The target is the Up-regulated in Daf-2 domain-containing protein from Aspergillus.

Target sequence: MLIFLGKLNYPPYATNELFAVIFSNNMQQGEKVAVILQWTRDGAGQPKANSFAQGSVDKAVITSTGEKEIEFFYGDRETTYYWYKGTQSGSNLTLSMFNNKGEEVVKKIELLATYY

Starting minibinder sequence: SKELIKKLKKLIKKFAKIMLELKEAREKGESKEVLIDLLNEAAKVILSYMKLFQKLRAEGDKKVKKYRKELVKVVEELMEIYDELQ

All structures and outcomes here are computed predictions, and none has been checked by experiment.

## Round 1: F53N

F53N replaces Phe53 in the binder's second helix, which rests against target Thr114. The variant is predicted to bind more weakly, so the starting design remains the baseline. Asn53 has no stable partner, and binder Leu39 loses contact with target Phe52. A small polar amide probably cannot cover the surface that the ring does.

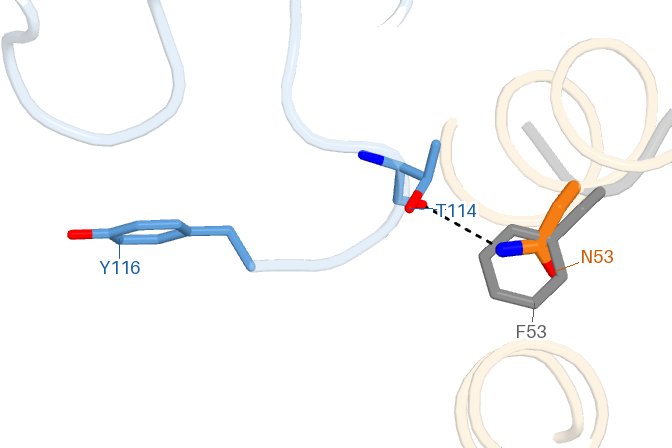
F53N near target Thr114 and Tyr116, with the old side chain in gray, the new one in orange and target residues in blue. These views use one predicted model apiece and draw its polar contacts as dashes; the text goes by what most predictions agree on, which may be fewer bonds.

## Round 2: D83H

Binder Asp83, in the third helix, forms a salt bridge with target Lys32. D83H is expected to reduce affinity and is dropped. His83 only grazes target Gln54, and the second helix loses contacts with target Ile36 and Phe52, including a backbone hydrogen bond. Histidine is mostly neutral, so the missing charge pair is the likely cause.

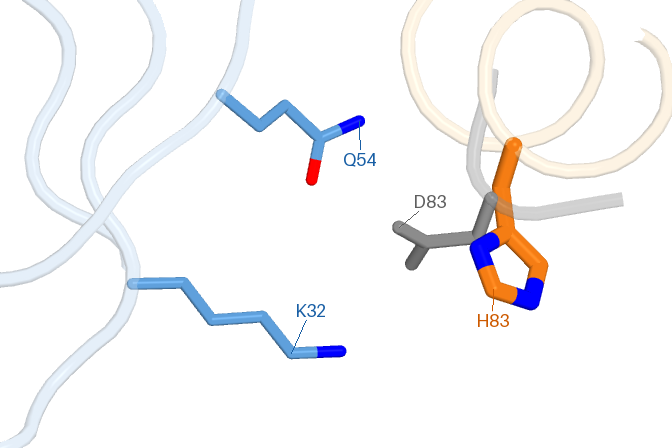
D83H beside target Lys32 and Gln54.

## Round 3: Q54W + E76Y

Q54W + E76Y changes the binder's second-helix Gln54, which lies against target Leu5 and Thr114, and third-helix Glu76, which brushes target Met1. By the model, the pair is less likely to bind than the baseline. Trp54 adds target Leu112 and Ala113 to its partners and Tyr76 settles on target Met1, but binder Ala43, Met50 and Phe53 each lose a contact. The added bulk may disturb the existing fit, though neither substitution can be singled out.

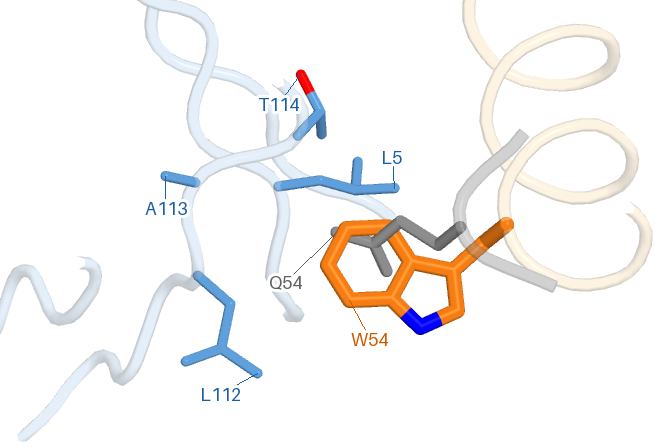
Q54W with target Leu5, Leu112, Ala113 and Thr114.

## Round 4: L71H

L71H alters Leu71, which sits in the binder's third helix against target Ile3. The substitution is predicted to weaken binding and is not kept. His71 still meets Ile3, reaches target Thr114 and Tyr115, and hydrogen-bonds to Thr114. Elsewhere, binder Ile46 leaves target Ile36, and binder Lys51 approaches the like-charged target Lys7. A polar ring may suit this hydrophobic spot poorly, despite its extra contacts.

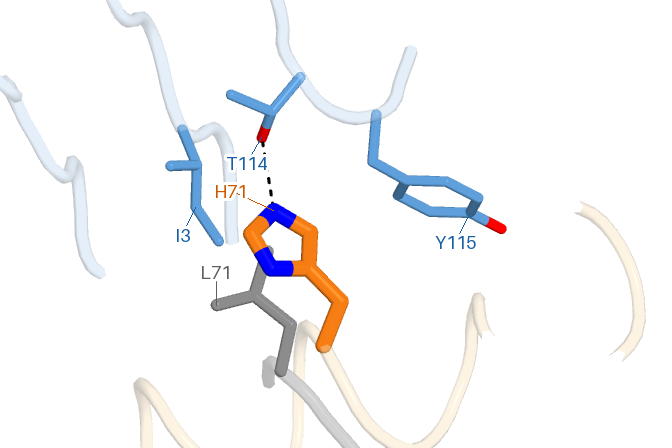
L71H among target Ile3, Thr114 and Tyr115.

## Round 5: R68L + L78F

R68L + L78F changes the binder's third helix, where Arg68 hydrogen-bonds to the backbone of target Met1 and leans on target Tyr115, while Leu78 touches target Phe52. The model makes this variant far less likely to bind, and the baseline stands. The binder cannot be placed reliably on the target, so no contacts explain the result or show which substitution is responsible.

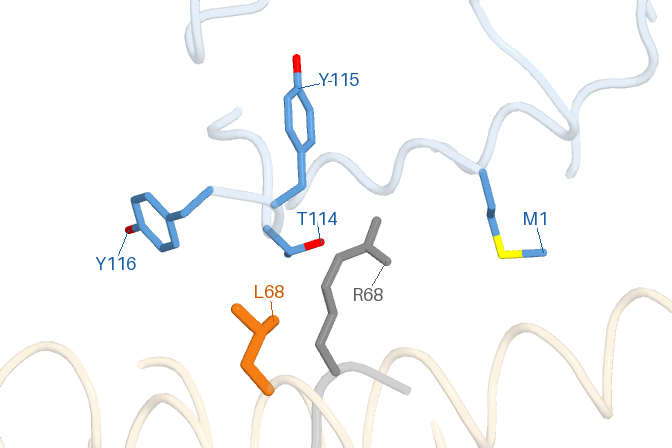
R68L with target Met1, Thr114, Tyr115 and Tyr116.

## Round 6: M50Q

Binder Met50, in the second helix, nestles among Ile3, Leu5, Ala20 and Ile22 on the target's strands. M50Q is expected to reduce affinity sharply and is discarded. The prediction yields no dependable bound arrangement. Glutamine is close to methionine in size, which suggests that the problem is polarity: burying an amide among hydrocarbon side chains strips away its water without supplying hydrogen-bond partners.

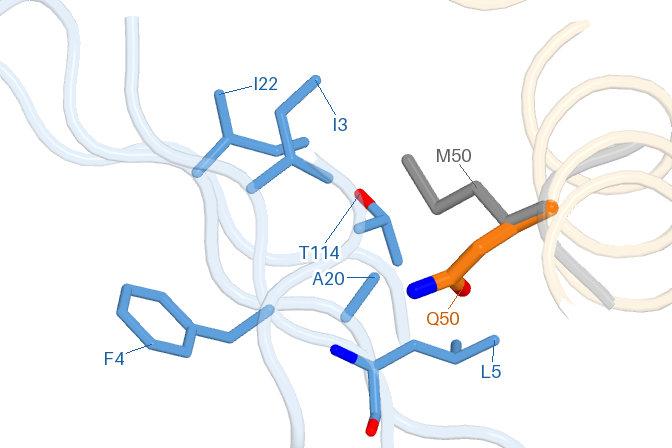
M50Q overlaid on the baseline's pose, with target Ile3, Phe4, Leu5, Ala20, Ile22 and Thr114.

## Round 7: L39I

L39I swaps binder Leu39, a second-helix residue touching target Phe52, for its isomer. This design is predicted to bind more tightly and becomes the baseline. Ile39 meets the same ring, so the contacts alone do not explain the gain. Branching closer to the backbone may give a snugger fit while preserving hydrophobic character.

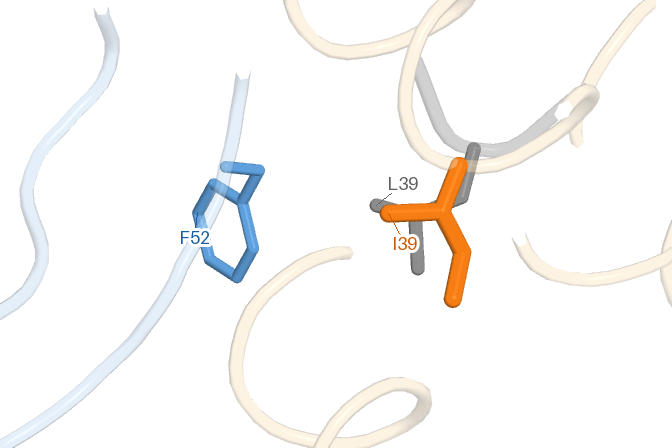
L39I next to target Phe52.

## Round 8: I46E

In the binder's second helix, Ile46 lies against target Ile36. With I46E, the design is predicted to bind more weakly than the baseline, so isoleucine stays. Glu46 makes only marginal contact with Ile36. Its carboxylate probably favors water over a nonpolar neighbor, leaving that part of the target less well covered.

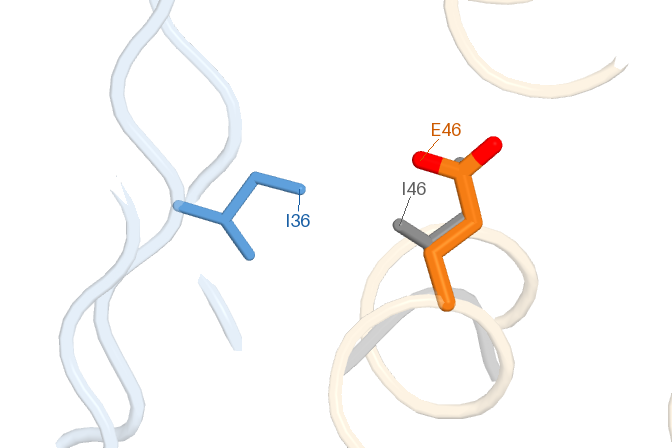
I46E beside target Ile36.

## Round 9: N40L + V75F

N40L + V75F replaces the binder's second-helix Asn40, which touches target Ser51 in this baseline, and third-helix Val75, which touches target Met1 and Ile22. Together they are predicted to weaken binding greatly, and neither is kept. Leu40 only skims target Asn50 and Phe52. Phe75 extends to target Ile3 and Ile36, while binder Ala43, Leu47 and Met50 lose target Ile36, Leu18 and Ile3, respectively. The large ring may crowd the second helix, but losing the asparagine could also matter.

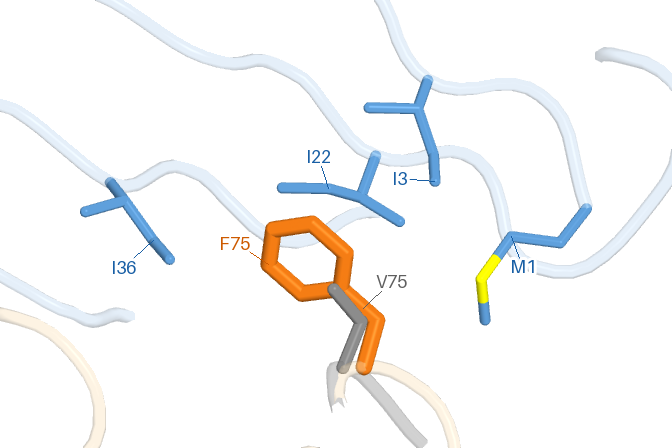
V75F among target Met1, Ile3, Ile22 and Ile36.

## Round 10: A43V

A43V enlarges binder Ala43, whose methyl group projects from the second helix onto target Ile36 and Phe52. The variant is much less likely to bind, by the model, and is set aside. Val43 retains only Phe52, and binder Ile39, Ile46 and Met50 lose target Phe52, Ile36 and Ile3, respectively. New contacts appear, including a hydrogen bond from binder Lys51 to target Gln38. The space seems too tight for a branched side chain, forcing the helix to shift.

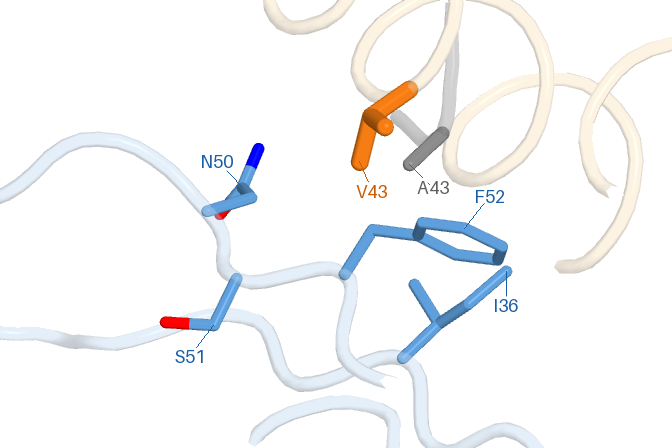
A43V with target Ile36, Asn50, Ser51 and Phe52.

## Round 11: I46Q

I46Q puts a neutral amide in place of binder Ile46, the second-helix partner of target Ile36. It is expected to reduce affinity, leaving the baseline unchanged. Like glutamate, Gln46 hardly engages Ile36. Since charged and neutral replacements both fare poorly, lost hydrophobic packing is a likelier explanation than charge alone.

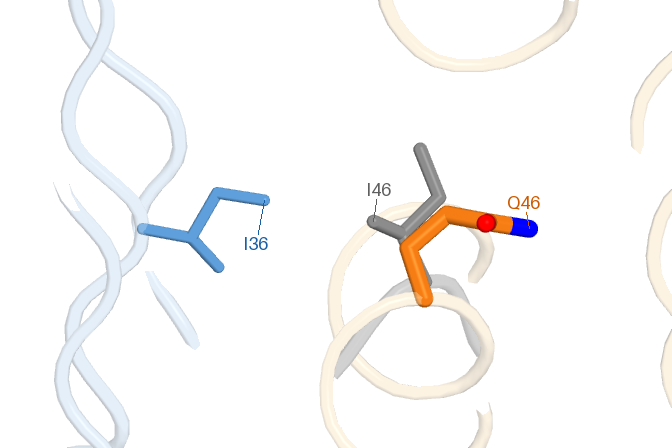
I46Q next to target Ile36.

## Round 12: R57H + L78K

The binder's second-helix Arg57 hydrogen-bonds to the backbone of target Ala113 and Tyr115, and its third-helix Leu78 rests on target Phe52. R57H + L78K is predicted to bind far more weakly and is dropped. His57 lies against target Tyr115 and Tyr116 without those hydrogen bonds, Lys78 still meets Phe52, and binder Ala43 loses target Ile36. Histidine's shorter reach, a charge beside the hydrophobic Phe52, or both could be responsible.

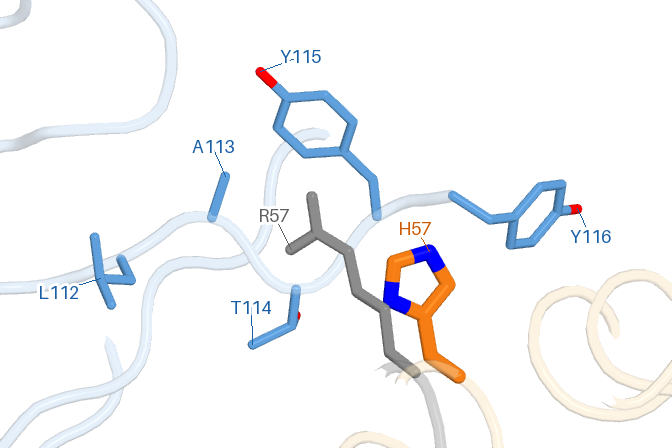
R57H alongside target Leu112 through Tyr116.

## Round 13: K44W + Y82N

K44W + Y82N changes the binder's second-helix Lys44, which has no consistent target partner, and third-helix Tyr82, which covers target Phe52, Ala53 and Gln54. The combination is expected to reduce affinity substantially, so the baseline holds. Trp44 reaches target Gln38 and binder Asp83 gains a hydrogen bond to target Gln54, but Asn82 keeps only Phe52. Losing the broad aromatic surface is a plausible cause, although the tryptophan's effect cannot be separated from it.

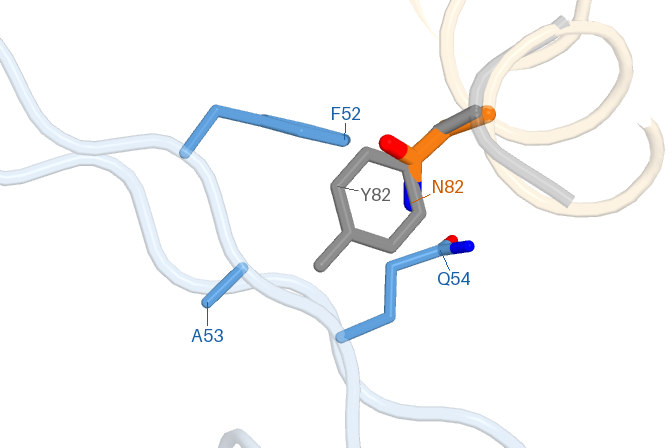
Y82N with target Phe52, Ala53 and Gln54.

## Round 14: L47K + E76M

L47K + E76M replaces the binder's second-helix Leu47, which contacts target Leu18, Ile36 and Gln38, and third-helix Glu76, which rests on target Met1. By the model, this design is far less likely to bind, and it is not carried forward. Met76 keeps the Met1 contact. Lys47 gains a salt bridge with target Glu17 but leaves Ile36, while binder Ala43 loses both its partners and binder Met50 loses target Ile3. The charge pair may come at the cost of central hydrophobic packing, though Lys47 is not tested alone.

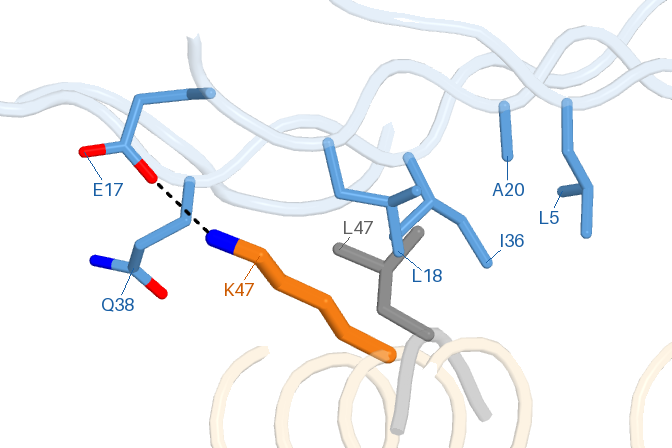
L47K among target Leu5, Glu17, Leu18, Ala20, Ile36 and Gln38.

## Round 15: R68F

R68F replaces the binder's third-helix Arg68, which in this baseline hydrogen-bonds to the backbone of target Met1 and Thr114 and lies against target Tyr115. The substitution is predicted to strengthen binding and joins L39I in the baseline. Phe68 touches target Ile3 and Tyr115, and binder Phe53 and Val64 also close in on Tyr115. A cluster of aromatic and aliphatic groups apparently outweighs the lost hydrogen bonds. The result of R68L + L78F is therefore unlikely to stem simply from removing arginine.

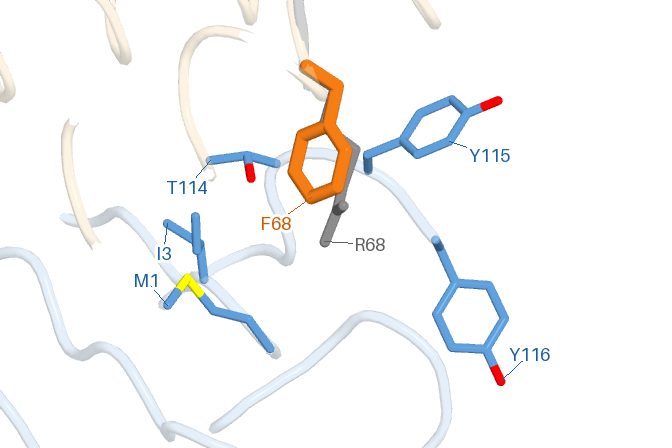
R68F with target Met1, Ile3, Thr114, Tyr115 and Tyr116.

## Round 16: E76S

E76S shortens binder Glu76, the third-helix neighbor of target Met1. Predicted affinity is essentially unchanged, and the baseline keeps glutamate. Ser76 only brushes Met1, while contacts around the target's C-terminal end rearrange, with binder Val64 moving from target Tyr115 to Tyr116. The glutamate's contact with Met1 seems to contribute little.

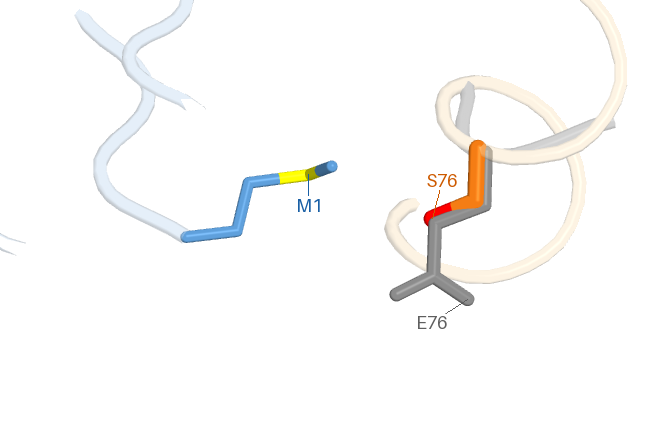
E76S beside target Met1.

## Round 17: A25L + K44G

A25L + K44G changes Ala25 in the binder's first helix and Lys44 in its second, neither of which has a lasting contact with the target. The pair is expected to enhance affinity, and both enter the baseline. Leu25 stays off the interface, and Gly44 only grazes target Asn50. Binder Val64 and Lys65 now meet target Tyr116, and the hydrogen bond from binder Arg57 moves from the backbone of target Thr114 to that of Tyr115. Direct contacts do not explain the gain; either substitution might subtly change how the helices sit.

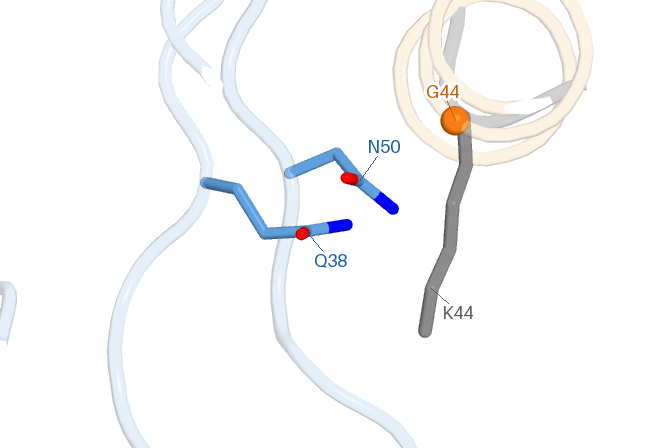
K44G near target Gln38 and Asn50.

## Round 18: K51Y

Binder Lys51, in the second helix, makes only glancing contact with target Leu5 and Leu18. With K51Y, the design is about as likely to bind as the baseline, by the model, and the substitution is not adopted. Tyr51 settles against Leu18, while binder Leu47 loses target Gln38. The gain and loss may roughly cancel.

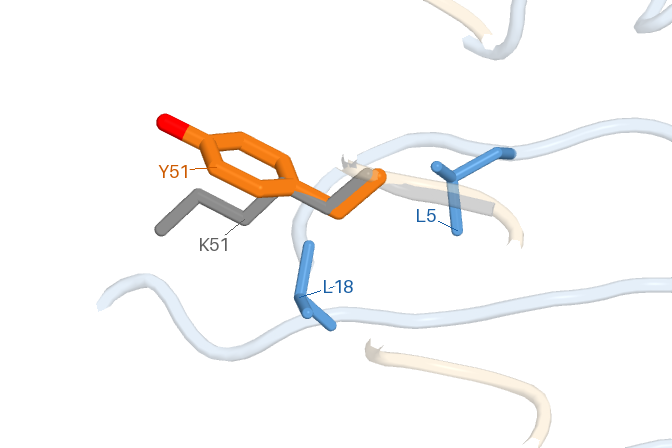
K51Y with target Leu5 and Leu18.

## The resulting design

The best design overall carries A25L + L39I + K44G + R68F. It is predicted to bind much more tightly than the starting design, and its interface is modelled with confidence.

Final sequence: SKELIKKLKKLIKKFAKIMLELKELREKGESKEVLIDLINEAAGVILSYMKLFQKLRAEGDKKVKKYFKELVKVVEELMEIYDELQ

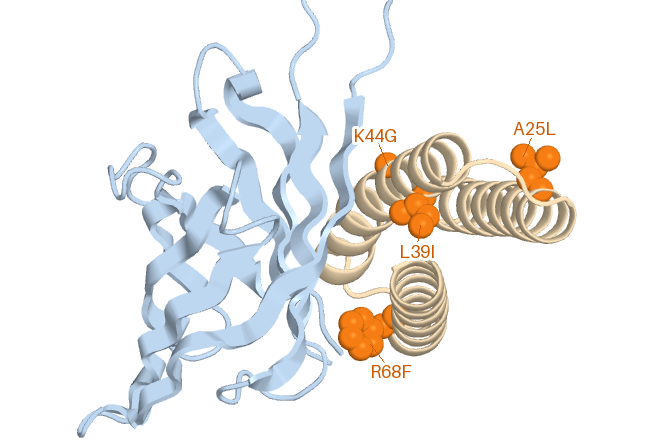
The whole final complex, with the target in pale blue, the binder in pale orange and side chains that differ from the start as orange spheres.

## What the target wants from a binder

The predictions favor a closely fitted hydrophobic face, formed by the binder's second and third helices, across the target's strands. Binder Met50 covers target Ile3, Leu5, Ala20 and Ile22, supported by the binder's aliphatic Leu71 and Val75. Around target Ile36, the preferred binder residues are nonpolar Ile46 and Leu47 and small Ala43. Target Phe52 is ringed by binder Ile39, Ala43, Leu78, Met79 and Tyr82, with isoleucine favored over leucine at position 39. The evidence for binder positions 47, 75, 78 and 82 comes from paired substitutions, and Met79 is never varied.

At the target's C-terminal loop, from Thr114 to Tyr116, the predictions favor phenylalanine at binder positions 53 and 68. They also favor keeping the salt bridge from binder Asp83 to target Lys32. Binder Asn40 and Arg57 supply hydrogen bonds to the target's backbone, though neither is tested alone. Binder positions 51 and 76 appear more tolerant, and Leu25 and Gly44 are supported only as a pair.

By the model, the things to avoid are polar or charged side chains in the hydrophobic face, above all at binder position 50, and extra bulk at position 43. A new hydrogen bond, salt bridge or aromatic contact is unlikely to enhance predicted affinity if it disturbs the central packing.